Researcher: The target is actin-related protein 2/3 complex subunit 5 from Basidiomycota, with this sequence: MDNFRKIDIDQYDEDAITNEELVEPYPKSAEDALVEAKAKSTEVRTLIGRGDTAGALSLVLSDYPYGPEVEDAKHVTLQSLLEIVNSTKSSDISNAVKSISIDQRDALMKYLYKGLELGGEREGINCAVLLGWHERLTEVAGTGCIVRVLSDRRRV

The starting binder is this nanobody, with both chains numbered sequentially: QVQLVESGGGSVQAGGSLRLSCAASGYTNNILIMGWFRQAPGKEREGVAALIRVSGRTYYADSVKGRFTVSLDNAKNTVYLQMNSLKPEDTALYYCAATRRFNPRYVFKPNYYYWGQGTQVTVSA

Structure prediction before any mutation:
């Protein structure tokens, strides 16, 4: 159901529509979030197969799941992100990062930190690859990206 | 905020062609799927064609497959609907739509986030 009424600028309390009040729990059900994450995973593999790293990142990093109610979708999304970073040649990383938006660079940094956090405890996470991406992303986005990500409460 | 403006509608004889355009403006970076819908008098709005922006993958309703082609010019943020071999049954108000949700299994569900005002297509026998 498309319920655009969830955010209504003519609510009883006009202050309820400020930016702080518009940044709330992830707005999709766990079922919808998982369906969308799986659909994105399929399309990501197509984009990887044709060498379109920037397109794959843009898809995964748009409207990404966050918060405690959508854990399965978050797992699928993280795996898609890892597939992208692991399949990208080191020489292509900078161009891929330059080709995505500032908001997407911040999202990517958040996923790199998540992957690094998990890397000592899970099989299949290559921290050396993640650190290489972190270095290239920091060169493009600056350390302000890191500060914004470390203060971001939307946990992936 | 995304605004969608359709153009290219008009009247044509059966068997003819028209090309609809939909110019998108505003914050379009998070648009993942763009689609065309139509509504004939007395009928519900129905999906016609859709396109995944980043991959270019396209979808068509069975009634238009082989006759209509959807395409995207990313540089102009403009999606097109080329309509060939038009039939009187294609007469409708055509709407451009865009969404940041990624539900390609349901691209023809009319729950897109952004809608244009519509452009009239009339096909005479």
């Amino acid at each position: 159901m498309d319920n655009f009424r969830k955010i209504d600028i003519d609510q009883y309390d006009e202050d309820a529509i400020t930016n702080e009040e518009l940044v709330e729990p992830y707005p999709k059900s766990a079922e919808d979030a998982l369906v969308e994450a799986k659909a994105k995973s399929t399309e990501v593999r197509t984009l990887i197969g044709r060498g379109d790293t920037a397109g794959a990142l843009s898809l995964v990093l748009s409207d990404y799941p966050y918060g405690p109610e959508v854990e399965d979708a978050k797992h699928v999304t993280l795996q898609s992100l890892l597939e992208i970073v692991n399949s990208t040649k080191s020489s292509d990383i900078s161009n891929a990062v330059k080709s995505i938006s500032i908001d997407q660079r911040d999202a990517l940094m958040k996923y790199l930190y998540k992957g690094l956090e998990l890397g000592g405890e899970r099989e299949g996470i290559n921290c050396a690859v993640l650190l290489g991406w972190h270095e290239r992303l920091t060169e493009v986005a600056g350390t302000g990206c890191i500060v914004r990500v470390l203060s971001d409460r939307r946990r992936v | 905020q995304v605004q969608l403006v359709e153009s290219g509608g008009g009247s044509v004889q059966a068997g003819g062609s028209l090309r609809l355009s939909c110019a998108a403006s505003g914050y379009t970076n998070n648009i993942l799927i763009m689609g065309w819908f139509r509504q004939a008098p007395g009928k519900e709005r129905e999906g016609v064609a859709a396109l995944i922006r980043v991959s270019g993958r396209t979808y068509y309703a069975d009634s238009v497959k082989g006759r209509f082609t959807v395409s995207l010019d990313n540089a102009k943020n403009t999606v097109y609907l080329q309509m060939n071999s038009l039939k009187p049954e294609d007469t409708a108000l055509y709407y451009c739509a865009a969404t940041r949700r990624f539900n390609p299994r349901y691209v023809f569900k009319p729950n897109y986030y952004y809608w244009g005002q519509g452009t009239q297509v009339t096909v005479s026998a």

Modeller: Every structure and binding outcome here comes from computation, not experiment.

Researcher: What do the binder mutations I52S and R100Y do?

Modeller: They are predicted to weaken binding greatly. Beforehand, I52 in CDR2 only grazes the target's E43, and R100 in CDR3 grazes its D63. The variant has no reliable placement on the target, and those light contacts hardly explain so large a loss. The starting design stays.

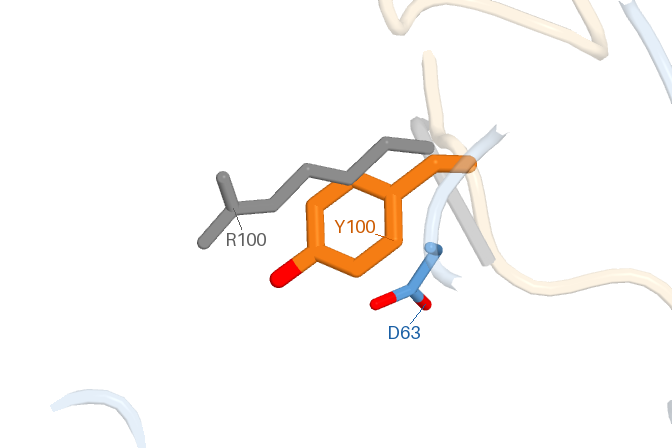
R100Y is overlaid on the earlier pose near target D63, with the old side chain gray, the new one orange and the target blue. Only one of the repeated predictions is pictured each time, with dashes for its possible hydrogen bonds; the text follows the consensus of the predictions, so the two can differ.

Researcher: What about I52Y with S55Y, both in CDR2?

Modeller: Computed binding drops sharply, so neither is kept. The binder's S55 rests against target E43 and hydrogen-bonds to it, while its backbone bonds to target R50. Two bulky tyrosines may crowd this spot, though the variant's pose is too uncertain to show it.

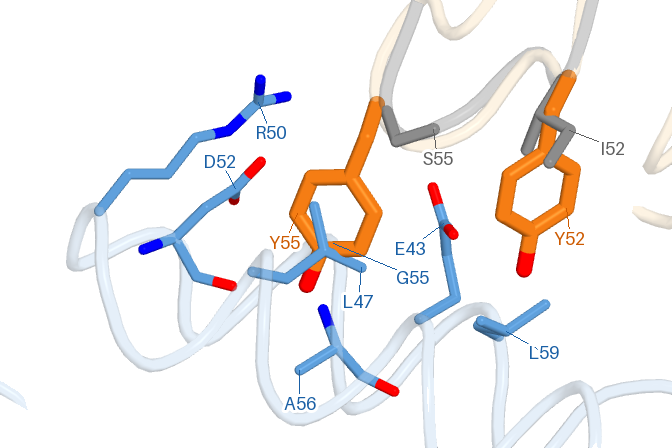
S55Y and I52Y are overlaid on the earlier pose near target E43, L47, R50 and L59.

Researcher: And R101T with F102V, in CDR3?

Modeller: Predicted binding is much weaker, and the pair is dropped. The binder's R101 forms a salt bridge with target E36. Its neighbour F102 lies against target A39, K40, E43 and L59, with a backbone hydrogen bond to E36. No dependable pose emerges for the variant, plausibly because it gives up both a positive charge and a broad nonpolar ring.

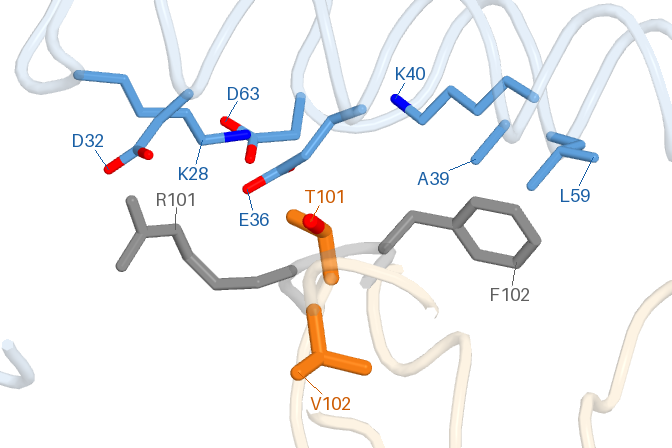
F102V and R101T are overlaid on the earlier pose near target E36, A39, K40 and L59.

Researcher: How does R53T with Y106L fare?

Modeller: This pair is predicted to strengthen binding, and the variant becomes the best design so far. Neither position 53 in CDR2 nor 106 in CDR3 holds a lasting contact with the target, before or after. Elsewhere, binder N29 gains a hydrogen bond to target S101. The effect may be indirect, through loop shape, and cannot be assigned to either mutation alone.

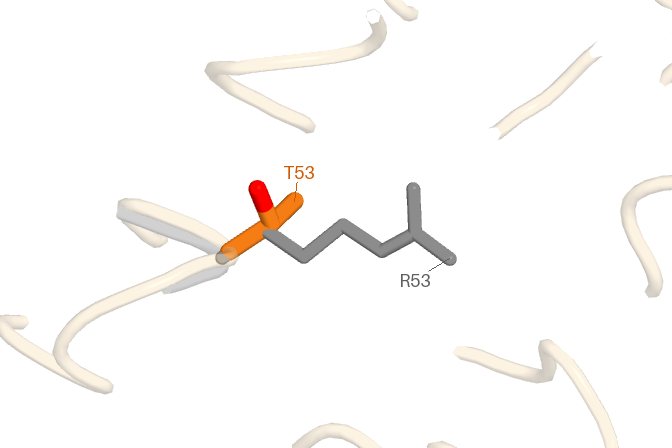
R53T is shown with no target residue close enough to draw.

Researcher: On that background, what do I52H and R101Y do?

Modeller: Computed binding falls steeply, so both are discarded. The nanobody adopts a different pose, where H52 leaves target E43 to lie against target S99 and hydrogen-bond to its backbone. Binder R101 has salt bridges to target D32 and E36 in the best design so far, whereas Y101 merely brushes target D103. Losing that charge pairing may help dislodge the original pose.

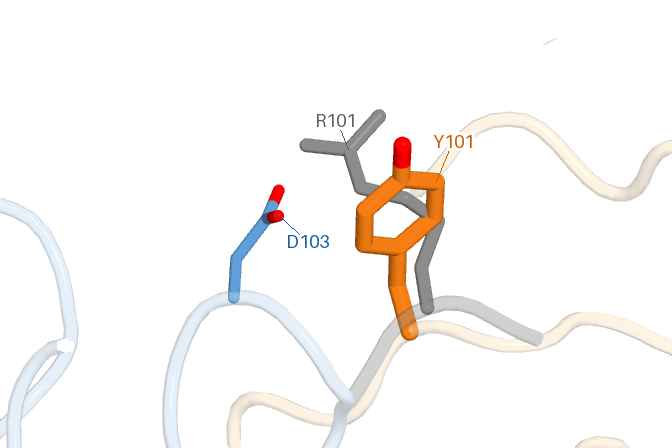
R101Y is shown near target D103, with the old binder laid onto the new pose.

Researcher: What happens with L32Q and R101K?

Modeller: They are predicted to weaken binding greatly and are not kept. L32 in CDR1 nestles against target L59 and S62, which the polar glutamine only skims. K101 keeps the positive charge but makes no persistent contact, so charge alone may not suffice there. Binder N29 also loses its bond to target S101, and gains such as a hydrogen bond from binder R57 to target T46 do not appear to compensate.

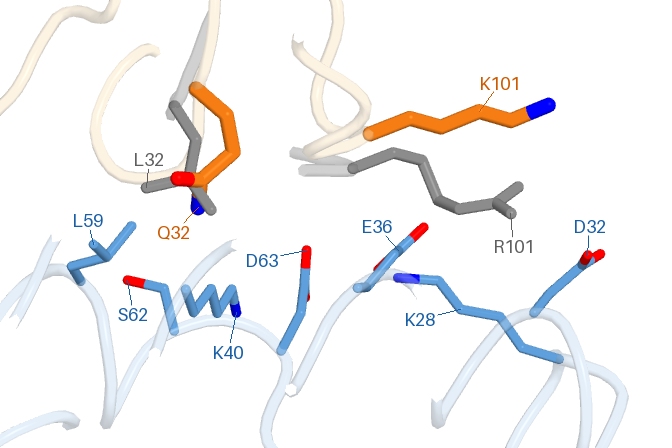
R101K and L32Q are shown with target D32, E36, L59 and S62.

Researcher: How about R57P with F102L?

Modeller: Predicted binding is far weaker, so the best design so far stands. Proline removes the salt bridge between R57 in CDR2 and target E43. L102 still meets target A39, K40 and E43, but loses L59 and the backbone bond to E36. The pose shifts, bringing binder V54 against target E43, T46 and L47, while binder N29 and N30 lose their hydrogen bonds to target S101 and S62.

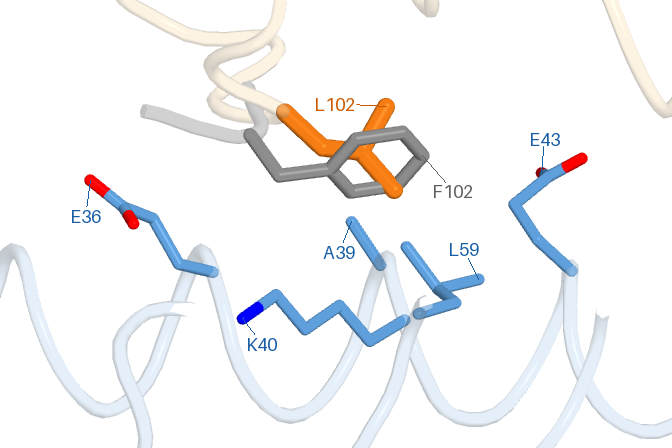
F102L is shown among target E36, A39, K40, E43 and L59.

Researcher: And R100L with F102Y?

Modeller: Computed binding goes down a long way, and neither is retained. L100 grazes target D63 just as arginine does. Y102 keeps the ring's packing partners but loses the backbone bond to target E36. Binder R101 also stops packing against E36, and binder N29 loses its bond to target S101. The added hydroxyl might nudge the loop, though these modest changes only partly explain the loss.

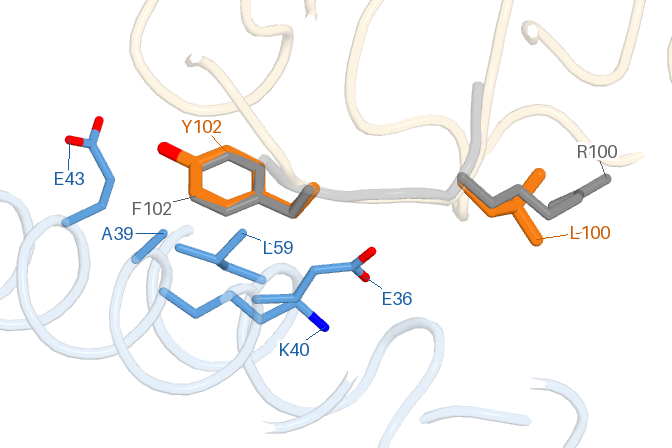
F102Y and R100L are shown with target E36, A39, K40, E43 and L59.

Researcher: What comes of I52D with S55Y?

Modeller: Predicted binding is much weaker, and the variant is set aside. It cannot be placed with confidence. Aspartate would put a negative charge near target E43, and tyrosine would replace a small serine fitted against target E43, L47 and R50. Repulsion and crowding are both plausible.

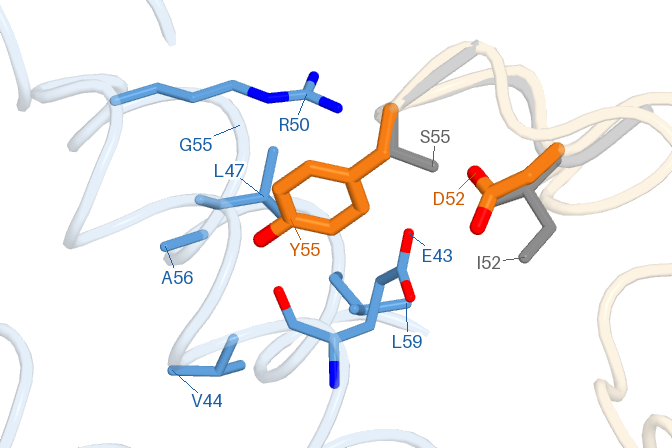
S55Y and I52D are overlaid on the earlier pose near target E43, L47, R50 and L59.

Researcher: What do N29F and S55N do?

Modeller: They are predicted to weaken binding severely, so neither carries forward. Phenylalanine cannot make the side-chain hydrogen bond that N29 in CDR1 offers target S101. Asparagine at binder position 55 is still polar but may be too long for serine's place beside target E43. With no trustworthy pose, both explanations are inferences.

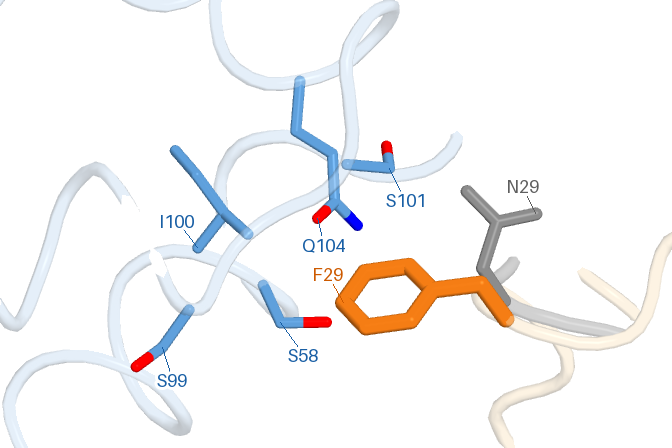
N29F is overlaid on the earlier pose near target S99, S101 and Q104.

Researcher: And N29S with S55D, at the same positions?

Modeller: Computed binding again drops sharply, and the pair is rejected. The pose is unresolved here too. Serine may be too short to reach target S101, while aspartate would face the negatively charged target E43 without a hydroxyl to donate a hydrogen bond.

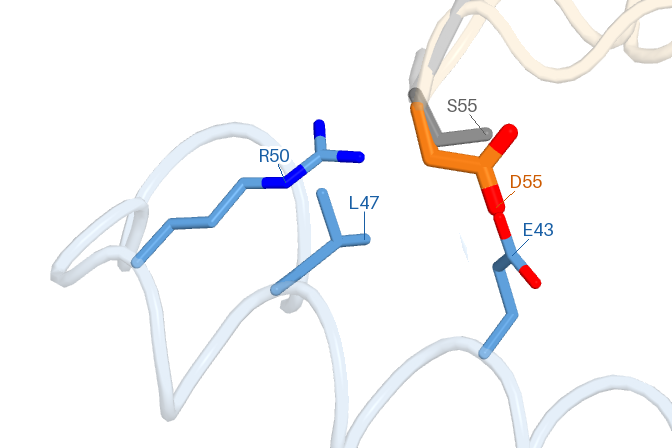
S55D is overlaid on the earlier pose near target E43, L47 and R50.

Researcher: What about R105A with P110L, in CDR3?

Modeller: Computed binding goes up, and both join R53T and Y106L in the best design so far. Neither position touches the target consistently, before or after. Binder N29 loses its bond to target S101, and binder R101 no longer presses against target K28, although those like charges remain close. The contacts do not clearly explain the gain; a change in the loop's preferred shape is one possibility.

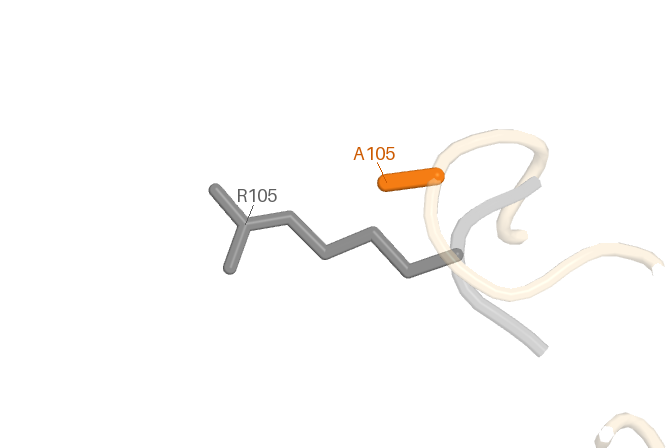
R105A is shown with no target residue near enough to draw.

Researcher: From there, how do L32V and F102W fare?

Modeller: Predicted binding is far weaker, so both are dropped. Binder L32 and F102 each lean on target L59. Valine shortens one side chain and tryptophan enlarges the other, which may spoil their shared fit even though both remain hydrophobic. The variant has no reliable pose to confirm this.

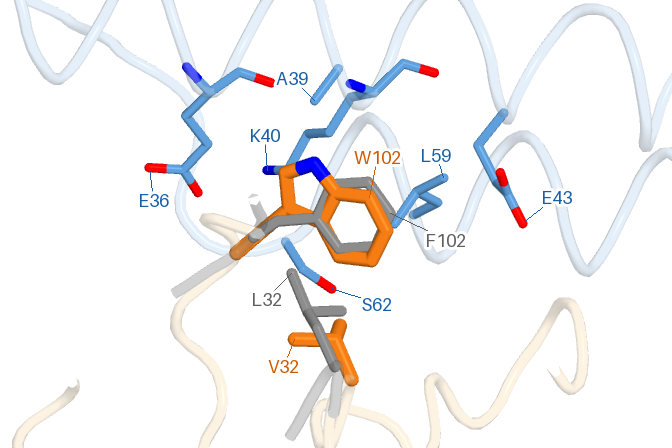
F102W and L32V are shown with target A39, K40, E43, L59 and S62.

Researcher: What happens with S55T and R57L?

Modeller: The pair is predicted to weaken binding greatly and is not kept. Both original residues hold target E43, serine by a hydrogen bond and arginine by a salt bridge. Leucine removes the charge, and threonine's extra methyl group may misalign the hydroxyl, but the variant's placement is uncertain.

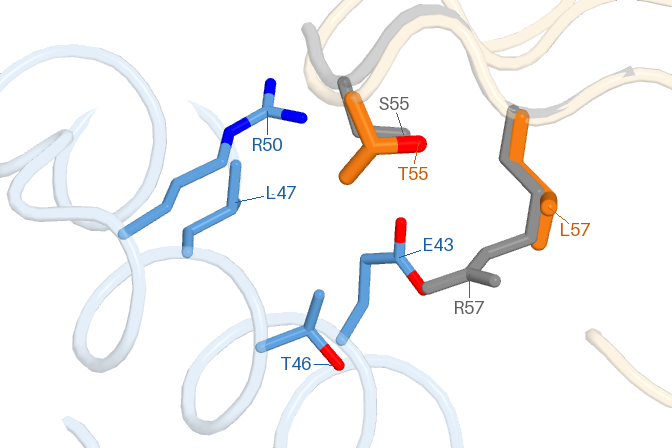
S55T and R57L are overlaid on the earlier pose near target E43, T46, L47 and R50.

Researcher: And S55T with F102Y?

Modeller: Computed binding falls steeply, leaving the best design so far unchanged. T55 sits against target E43 and L47 but lacks serine's hydrogen bonds to E43 and R50. Y102 retains the backbone bond to target E36 here, yet loses its packing against E43. Both mutations are chemically conservative, which suggests that this region has little room for extra atoms.

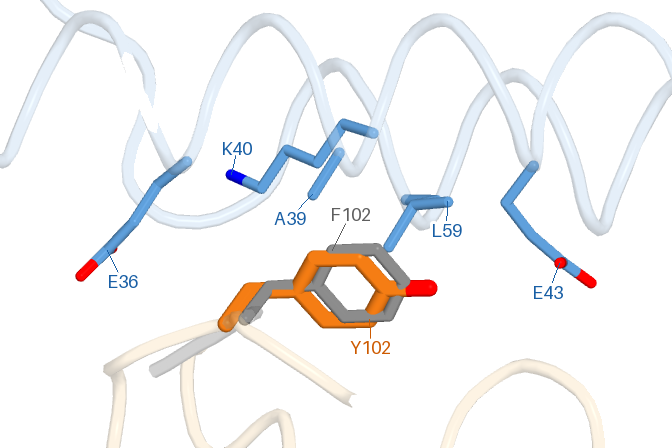
F102Y is shown among target E36, A39, K40, E43 and L59.

Researcher: What do N30D and R101Y do?

Modeller: Predicted binding is weaker, and neither is adopted. N30 in CDR1 hydrogen-bonds to target S62, which aspartate only brushes. Y101 rests against target K28 but gives up the salt bridges to target D32 and E36. Binder F102 gains packing against E36, apparently too little to offset the lost polar contacts.

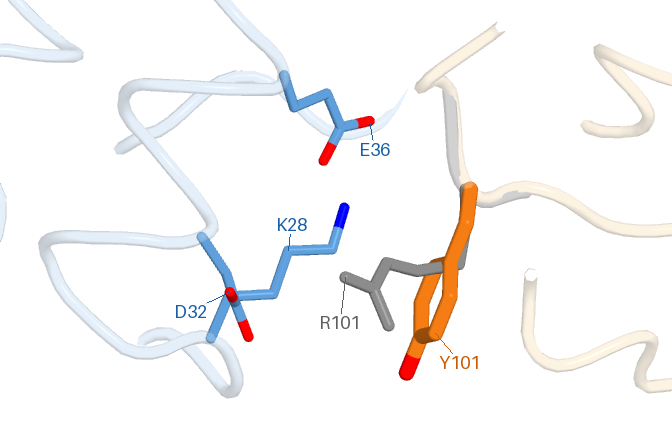
R101Y is shown with target K28, D32 and E36.

Researcher: How about N30S with R101P?

Modeller: They are predicted to weaken binding and are left out. S30 loses hold of target S62, and P101 only skims target E36, with no salt bridges. Binder V54 gains contact with target L47 and G55, and binder F102 with E36. Again, extra packing does not seem to replace the polar interactions.

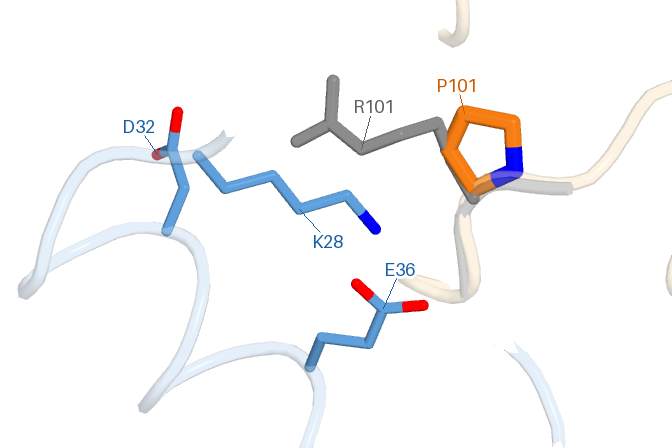
R101P is shown with target K28, D32 and E36.

Researcher: And R57T with R101G?

Modeller: Computed binding goes down, so the pair is not kept. T57 only grazes target E43, and G101 only grazes target K28 and E36, leaving neither arginine's salt bridges. Binder F102 gains packing against E36, but binder V54 and S55 lose theirs against target L59 and E43. The loss of positive charge facing an acidic surface is a likely contributor.

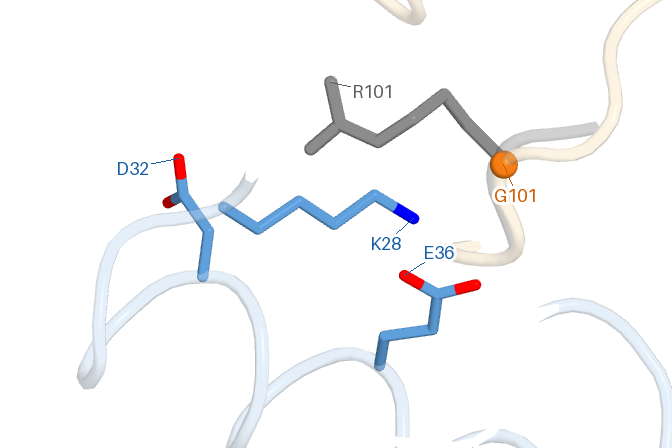
R101G is shown with target K28, D32 and E36.

Researcher: Which design is best overall?

Modeller: It is the one carrying R53T, R105A, Y106L and P110L. Its predicted binding is much stronger than the starting design's, and its interface is modelled with confidence. Its sequence is: QVQLVESGGGSVQAGGSLRLSCAASGYTNNILIMGWFRQAPGKEREGVAALITVSGRTYYADSVKGRFTVSLDNAKNTVYLQMNSLKPEDTALYYCAATRRFNPALVFKLNYYYWGQGTQVTVSA

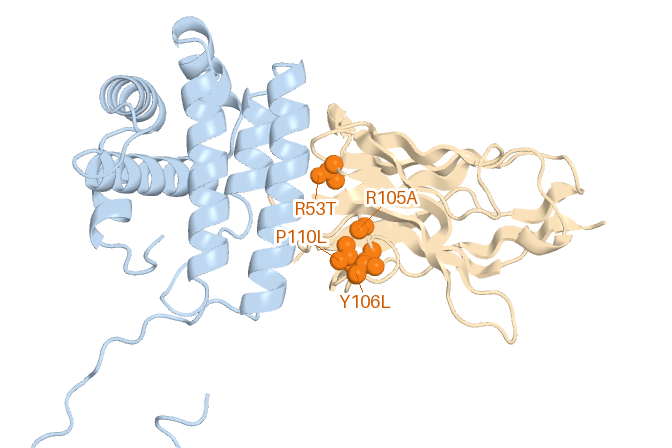
The final complex shows the target in pale blue and the binder in pale orange, with side chains that differ from the start as orange spheres.

Researcher: What does this target want from a binder?

Modeller: The predictions favor a closely fitted hydrophobic centre bordered by partners for the target's acidic residues. The binder's F102 covers target A39, K40, E43 and L59, and binder L32 and V54 join it around L59. Target E43 takes packing from binder I52, a hydrogen bond from the small S55 and a salt bridge from R57. Binder R101 pairs with target D32 and E36, and binder R100 with target D63. In CDR1, Y27 and N30 hydrogen-bond to target D103 and S62, respectively.

Because the mutations come in pairs, each position's preference is an inference. Still, the predictions favor keeping phenylalanine at 102, serine at 55, leucine at 32, isoleucine at 52, asparagine at 30 and the contacting arginines. They disfavor resizing the central hydrophobic side chains, placing bulk or negative charge beside target E43, and trading salt bridges for packing. The computed gains come from changing loop residues that make no steady contact with the target while leaving this core intact.